Biochemist: The target is the long chain fatty acid-CoA synthetase Faa4p from Mycobacteriaceae: MPMQPTLRRAQSLRSSRTHRKSFPTIGQSFDIEVTRETSGWLIRIPEIGGVTRARHRATVELAAREYIAERTGIPIGYIAIFVARETG

The starting design is a 92-residue minibinder: SEEEALIEAIILFALRFFEKILRRSLALPLSRGERRRIERRIREAIEAMERELRGLPDLSSEEAKQRAFLIAQEEAERRAERFVAEVRRRRQ

In silico complex, binder last:
Amino acid sequence: MPMQPTLRRAQSLRSSRTHRKSFPTIGQSFDIEVTRETSGWLIRIPEIGGVTRARHRATVELAAREYIAERTGIPIGYIAIFVARETG
Amino acid sequence: SEEEALIEAIILFALRFFEKILRRSLALPLSRGERRRIERRIREAIEAMERELRGLPDLSSEEAKQRAFLIAQEEAERRAERFVAEVRRRRQ
């Protein structure tokens, strides 16, 4: 991936600056797949085998974070959502 | 310091979203000019996120850390989407 070399270089510079200290792990990312339905959006979360729904596209990411927080115990504010696929 | 390490971890996490958006949205490979511009935009994003996070009054509580995490993620995503729009306009 051509963009990985660029971002890896930026990350390497910051890691090199702080290499002697370990970075804290913060947050966790989940990929979701979203599909338009007649009256809302189906949200699939493959990493946890989860499925949930939201009425409006604008609330899909929030609904996903809520579902993941409940299923995993991760605090909702540390859950990042990446929409990997969207159909409809 | 602990705060500096936290800010850097948050920024690095948010830059992963920057990269994911570019991969999803842009035909590859990037031209030389596009690569120079993305390097500049990454530096600008880092500086913006550092400014926003250092402007927060307190990063010691879990609630404050979660807010900082979300702020940085949103800033990186917004900047990545802006860059994608710019690239698409120039390619047309």

Where do they meet?

Structural biologist: All the structures and binding effects here are computed, not measured. Binder helices 1 and 3 lie against target strand residues Gln28 to Asp31 and Ala80 to Phe82, and the adjoining loops bearing Ile26 and Tyr78. The binder also touches the target's N-terminal region.

Biochemist: What does the first step, p.Leu22Val/p.Leu70Tyr, do?

Structural biologist: Binder Leu22 rests on target Met3, while Leu70 has no regular partner. The pair is predicted to improve binding and becomes the working design. Neither new residue makes a lasting contact, and the binder shifts, losing contacts with target Pro2 and Arg14. The contacts don't explain the gain.

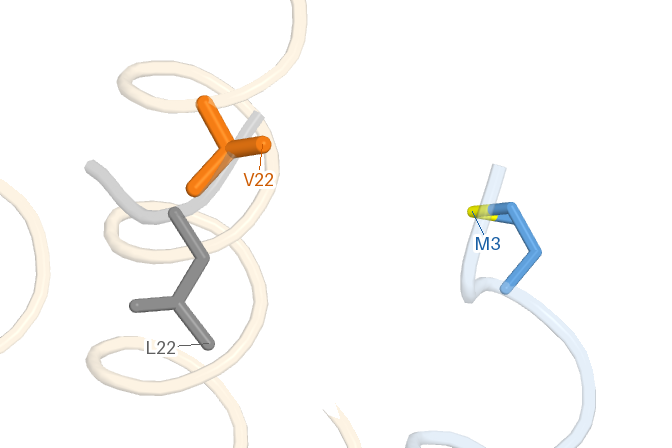
The p.Leu22Val swap, with the old side chain gray, the new one orange and target Met3 blue. In every panel, a dashed line is a polar contact in that particular model; only those that persist from model to model count as bonds in the text.

Biochemist: What about p.Phe69Ala?

Structural biologist: Binder Phe69, on helix 3, lies against target Ile26, Gly27 and Tyr78. Alanine is predicted to impair binding severely. No reliable bound arrangement emerges, suggesting that this design depends on the ring to bridge the two target loops.

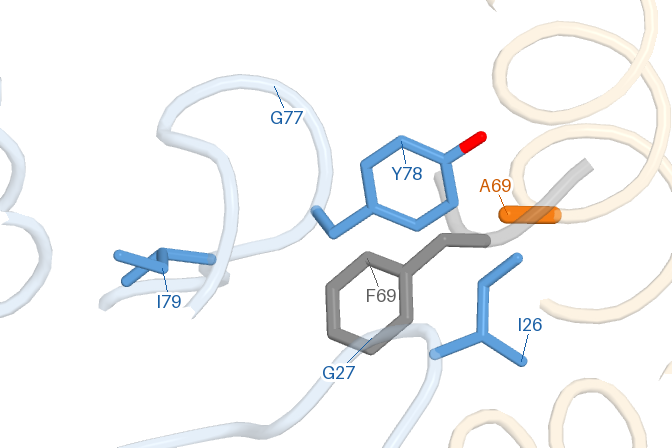
The p.Phe69Ala swap with target Ile26, Gly27 and Tyr78.

Biochemist: And p.Ile38Leu, on helix 2?

Structural biologist: Binder Ile38 has no consistent target contact. The swap is predicted to be advantageous and joins the working design. Leucine has no partner either, and binder Phe13 loses a contact with target Ile26. Leucine's greater preference for helices may help, but the interface offers no explanation.

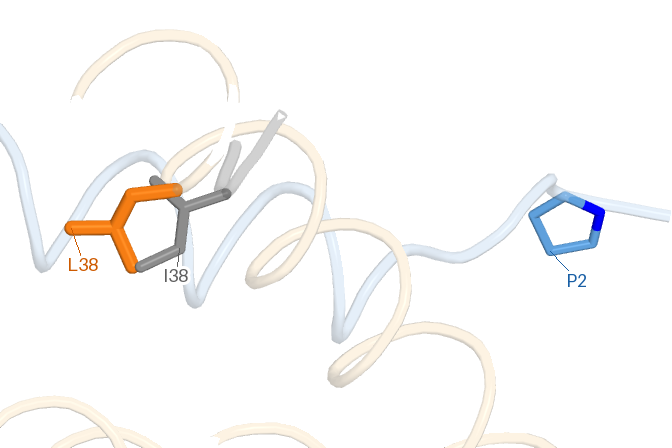
The p.Ile38Leu swap with target Pro2.

Biochemist: How does p.Arg54Asn/p.Phe69Val fare?

Structural biologist: Binder Arg54, on helix 2, has no regular partner, whereas Phe69 spans target Ile26, Gly27 and Tyr78. This step is predicted to be very damaging, leaving no dependable pose. Valine may be too short to replace the ring, echoing alanine, though the two swaps aren't separated.

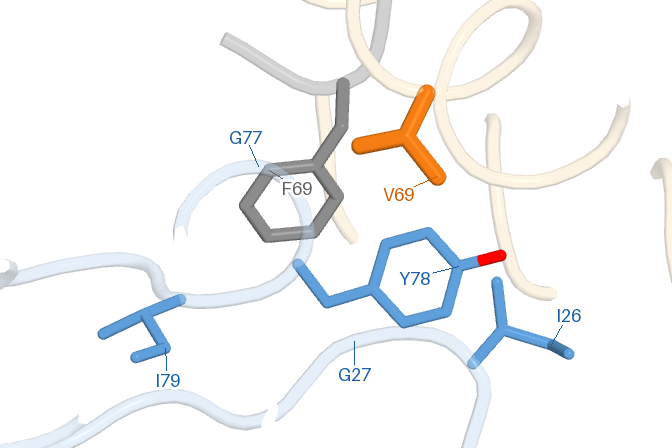
The p.Phe69Val swap with target Ile26, Gly27 and Tyr78.

Biochemist: What happens with p.Gln66Met/p.Tyr70Leu?

Structural biologist: Binder Gln66 hydrogen-bonds to the target's Gly77 backbone and nestles against Gly77 and Tyr78; binder Tyr70 grazes target Arg65. Together the swaps are predicted to impair binding greatly, and the binder's placement becomes uncertain. Methionine lacks glutamine's hydrogen-bonding amide, a plausible cause, but restoring Leu70 could also contribute.

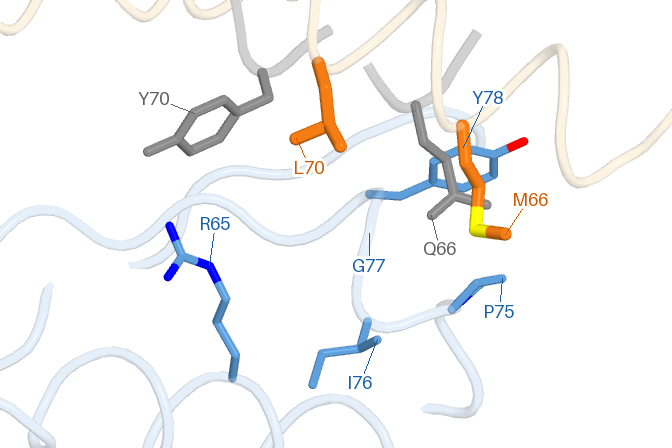
The p.Gln66Met/p.Tyr70Leu swaps with target Arg65, Gly77 and Tyr78.

Biochemist: And p.Glu50Lys/p.Tyr70Trp?

Structural biologist: Binder Glu50, on helix 2, has no steady partner at this stage, and Tyr70 just brushes target Arg65. The pair is predicted to be damaging. Tryptophan lies against that arginine, lysine finds no partner, and the pose moves. Either the bulkier ring or the charge reversal could be responsible.

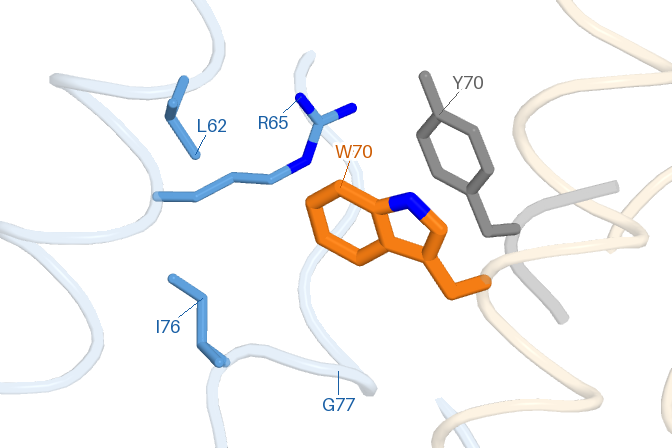
The p.Tyr70Trp swap with target Leu62, Arg65, Ile76 and Gly77.

Biochemist: What does p.Glu62Ile do?

Structural biologist: Binder Glu62, on helix 3, hydrogen-bonds to target Tyr78. A large loss of binding is predicted, with no trustworthy pose. Isoleucine's side chain cannot accept a hydrogen bond from the tyrosine hydroxyl, which probably removes an anchor.

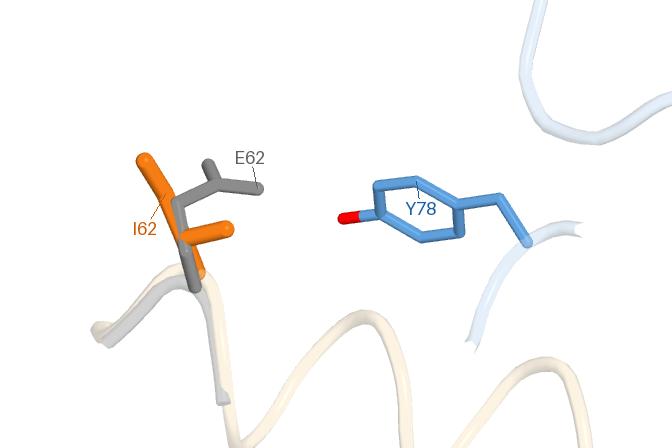
The p.Glu62Ile variant laid onto the earlier design's pose, with target Tyr78.

Biochemist: How about p.Ile21Val?

Structural biologist: Binder Ile21, on helix 1, leans on target Phe82. Valine is predicted to be highly damaging, and no convincing complex forms. It is only one carbon smaller, so the nonpolar contact with that ring may require isoleucine's full reach.

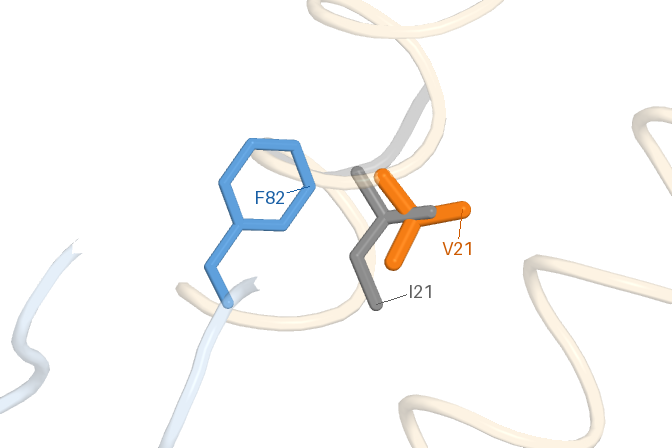
The p.Ile21Val variant laid onto the earlier design's pose, with target Phe82.

Biochemist: And p.Glu77Lys?

Structural biologist: Binder Glu77, on helix 3, makes no lasting target contact. Lysine is predicted to improve binding greatly and enters the working design. It hydrogen-bonds to the target's Ile81 backbone, the pose shifts, and binder Phe69 gains a contact with target Ala80. Unlike glutamate, lysine can donate a hydrogen bond to a backbone carbonyl, which likely fastens the helix to the strand.

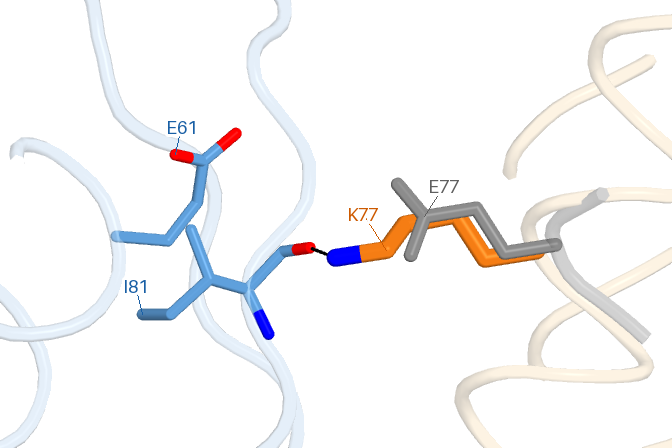
The p.Glu77Lys swap with target Glu61 and Ile81.

Biochemist: What comes of p.Ala9Val/p.Lys77Gly?

Structural biologist: Binder Ala9, on helix 1, skims target Ile26, and Lys77 holds the target's Ile81 backbone. The combination is predicted to impair binding severely, with no reliable placement. Glycine removes the bonding side chain and may loosen the helix, while valine might crowd the loop; their shares are unknown.

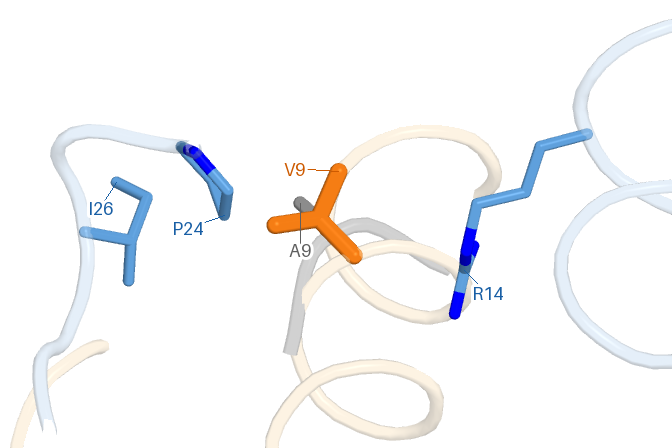
The p.Ala9Val swap with target Arg14, Pro24 and Ile26.

Biochemist: What about p.Phe13Met?

Structural biologist: Binder Phe13, on helix 1, covers target Gly27, Gln28, Ser29 and Ala80. This swap is predicted to be very damaging. Methionine touches target Ile26 instead, and the shifted binder loses Phe69's contact with target Ala80 and Lys77's hydrogen bond. A flat ring probably seats on these strands better than a flexible chain.

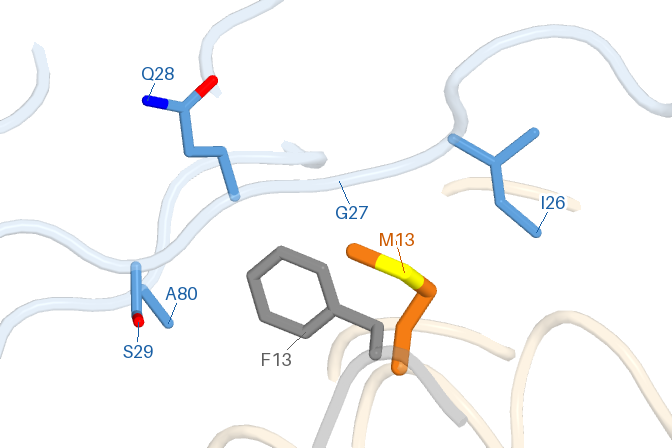
The p.Phe13Met swap with target Ile26 to Ser29 and Ala80.

Biochemist: How does p.Phe69Ala fare in the current working design?

Structural biologist: Binder Phe69 now touches target Ile26, Gly27, Tyr78 and Ala80. Here alanine is predicted to be tolerated, with about equal binding, and isn't kept. It touches only target Tyr78. The binder resettles: its Ala9 meets target Ile26, its Arg16 bonds to that residue's backbone, and its Phe13 trades target Ser29 for Tyr78. These contacts may compensate. Binder Lys77 is the only sequence difference from the earlier alanine variant, yet its hydrogen bond is lost, so that bond can't explain the tolerance.

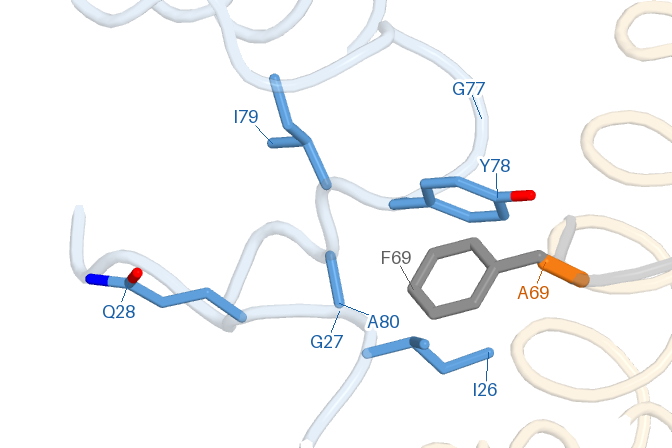
The p.Phe69Ala swap with target Ile26, Gly27, Tyr78 and Ala80.

Biochemist: And p.Lys20Arg?

Structural biologist: Binder Lys20, on helix 1, hydrogen-bonds to target Ser29 and forms a salt bridge with target Asp31. Arginine is predicted to impair binding sharply. It keeps both interactions and adds others with the target's Ser29 backbone and Glu47, so the contacts don't account for the loss. The pose shifts, perhaps to accommodate the broader charged group.

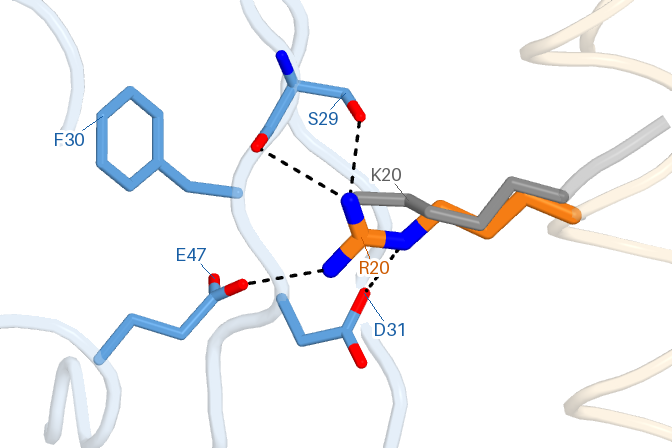
The p.Lys20Arg swap with target Ser29, Asp31 and Glu47.

Biochemist: What does p.Ile10Phe/p.Phe69Leu do?

Structural biologist: Binder Ile10 and Phe69 both touch target Ile26, and the ring also reaches target Gly27, Tyr78 and Ala80. The step is predicted to be highly damaging, giving no credible pose. Since this design tolerates Ala69, crowding by Phe10 is plausible, but leucine's effect isn't isolated.

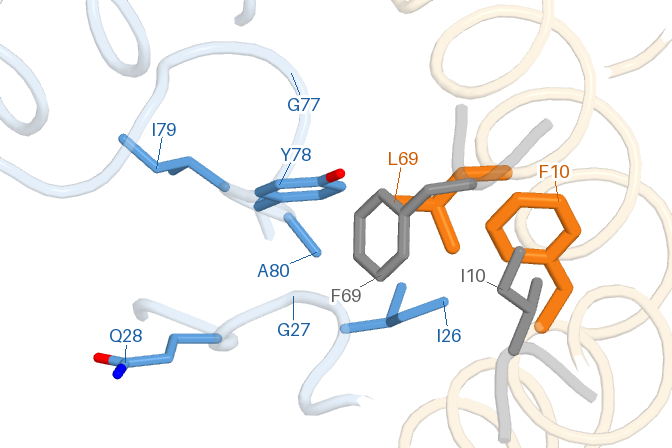
The p.Ile10Phe/p.Phe69Leu swaps with target Ile26, Gly27, Tyr78 and Ala80.

Biochemist: How about p.Tyr70Phe?

Structural biologist: Binder Tyr70 lightly brushes target Arg65 and Gly77. Predicted binding is essentially unchanged, and tyrosine stays. Phenylalanine makes the same glancing contacts, suggesting that the hydroxyl adds little.

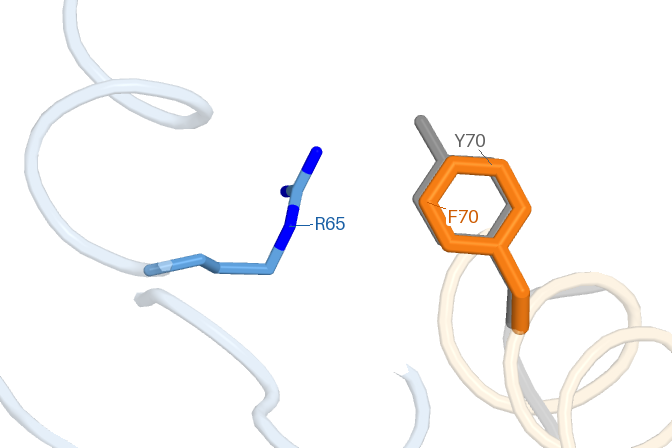
The p.Tyr70Phe swap with target Arg65.

Biochemist: And p.Glu8Asp?

Structural biologist: Binder Glu8, on helix 1, grazes target Leu13. Aspartate is predicted to be neutral and isn't adopted. It forms a salt bridge with target Arg9, possibly too exposed to water to add much.

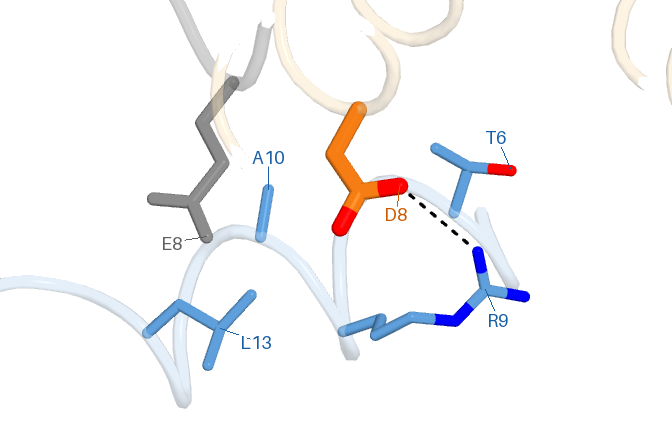
The p.Glu8Asp swap with target Arg9 and Leu13.

Biochemist: What happens with p.Ile42Tyr?

Structural biologist: Binder Ile42, on helix 2, has no regular partner in the working design. The swap is predicted to be tolerated without benefit, so isoleucine remains. Tyrosine reaches target Leu7, and contacts appear elsewhere with target Thr6, Arg9 and Arg14. Extra packing in this region seems to count for little.

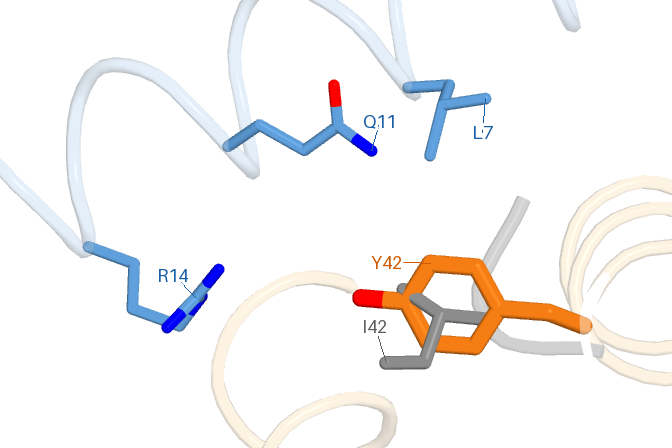
The p.Ile42Tyr swap with target Leu7, Gln11 and Arg14.

Biochemist: What about p.Glu50Trp/p.Glu62Ala?

Structural biologist: Binder Glu50 now rests against target Arg9 in a salt bridge, and binder Glu62 hydrogen-bonds to target Tyr78. Replacing both is predicted to impair binding heavily, leaving the pose unresolved. Losing the tyrosine bond would fit the p.Glu62Ile result, although the salt bridge may matter too.

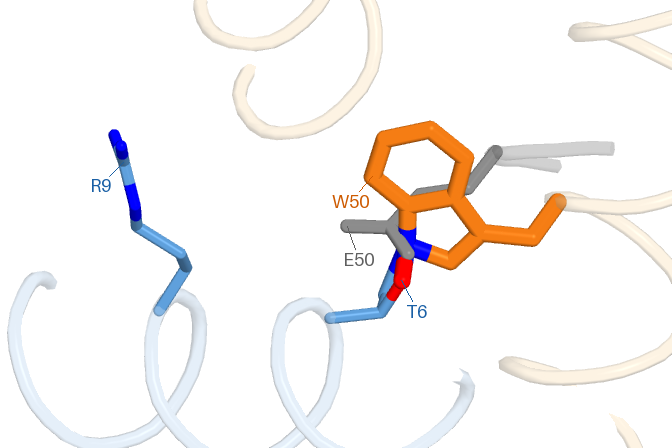
The p.Glu50Trp swap with target Thr6 and Arg9.

Biochemist: And p.Arg24Val?

Structural biologist: Binder Arg24, on helix 1, pairs with target Asp31 and lies against target Phe82. Valine is predicted to be very damaging. It keeps the ring contact but loses the salt bridge. Binder Lys20 and Lys77 lose their hydrogen bonds, although binder Lys65 gains contact with target Tyr78. The charge pair probably helps align the wider interface.

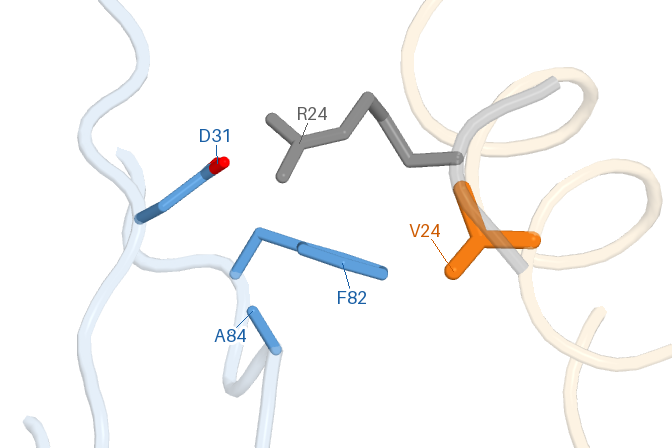
The p.Arg24Val swap with target Asp31, Phe82 and Ala84.

Biochemist: Which design comes out best?

Structural biologist: The one carrying p.Leu22Val/p.Ile38Leu/p.Leu70Tyr/p.Glu77Lys, predicted to bind far better than the start, with a confidently modelled interface: SEEEALIEAIILFALRFFEKIVRRSLALPLSRGERRRLERRIREAIEAMERELRGLPDLSSEEAKQRAFYIAQEEAKRRAERFVAEVRRRRQ

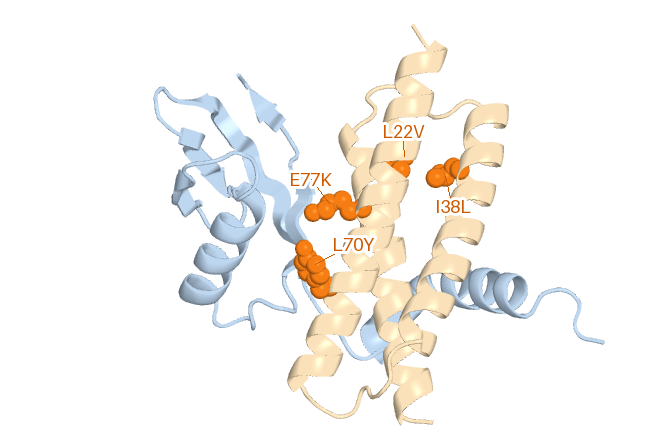
The whole final complex, with the target pale blue, the binder pale orange and side chains that differ from the start as orange spheres.

Biochemist: So what does this target want from a binder?

Structural biologist: The predictions favor a nonpolar center, with an aromatic ring at binder position 13 over target Gly27 to Ser29 and Ala80, and isoleucine at position 21 against target Phe82. Binder Phe17 and Ile10 extend that surface, though neither is varied alone. Binder Phe69 bridges the loops, but the need for it depends on the surrounding design.

Around that center they favor specific polar groups on the binder: positive Lys20 and Arg24 for target Asp31, an acceptor such as Glu62 for target Tyr78, and Lys77 as a donor to the target's Ile81 backbone. Binder Gln66, facing target Gly77, and Glu50, facing target Arg9, look useful, though only paired swaps support them.

They argue against shortening binder Ile21, replacing Phe13 with methionine, or making the polar anchors nonpolar. Even arginine for Lys20 is disfavored, and additional contacts alone are no assurance of better predicted binding.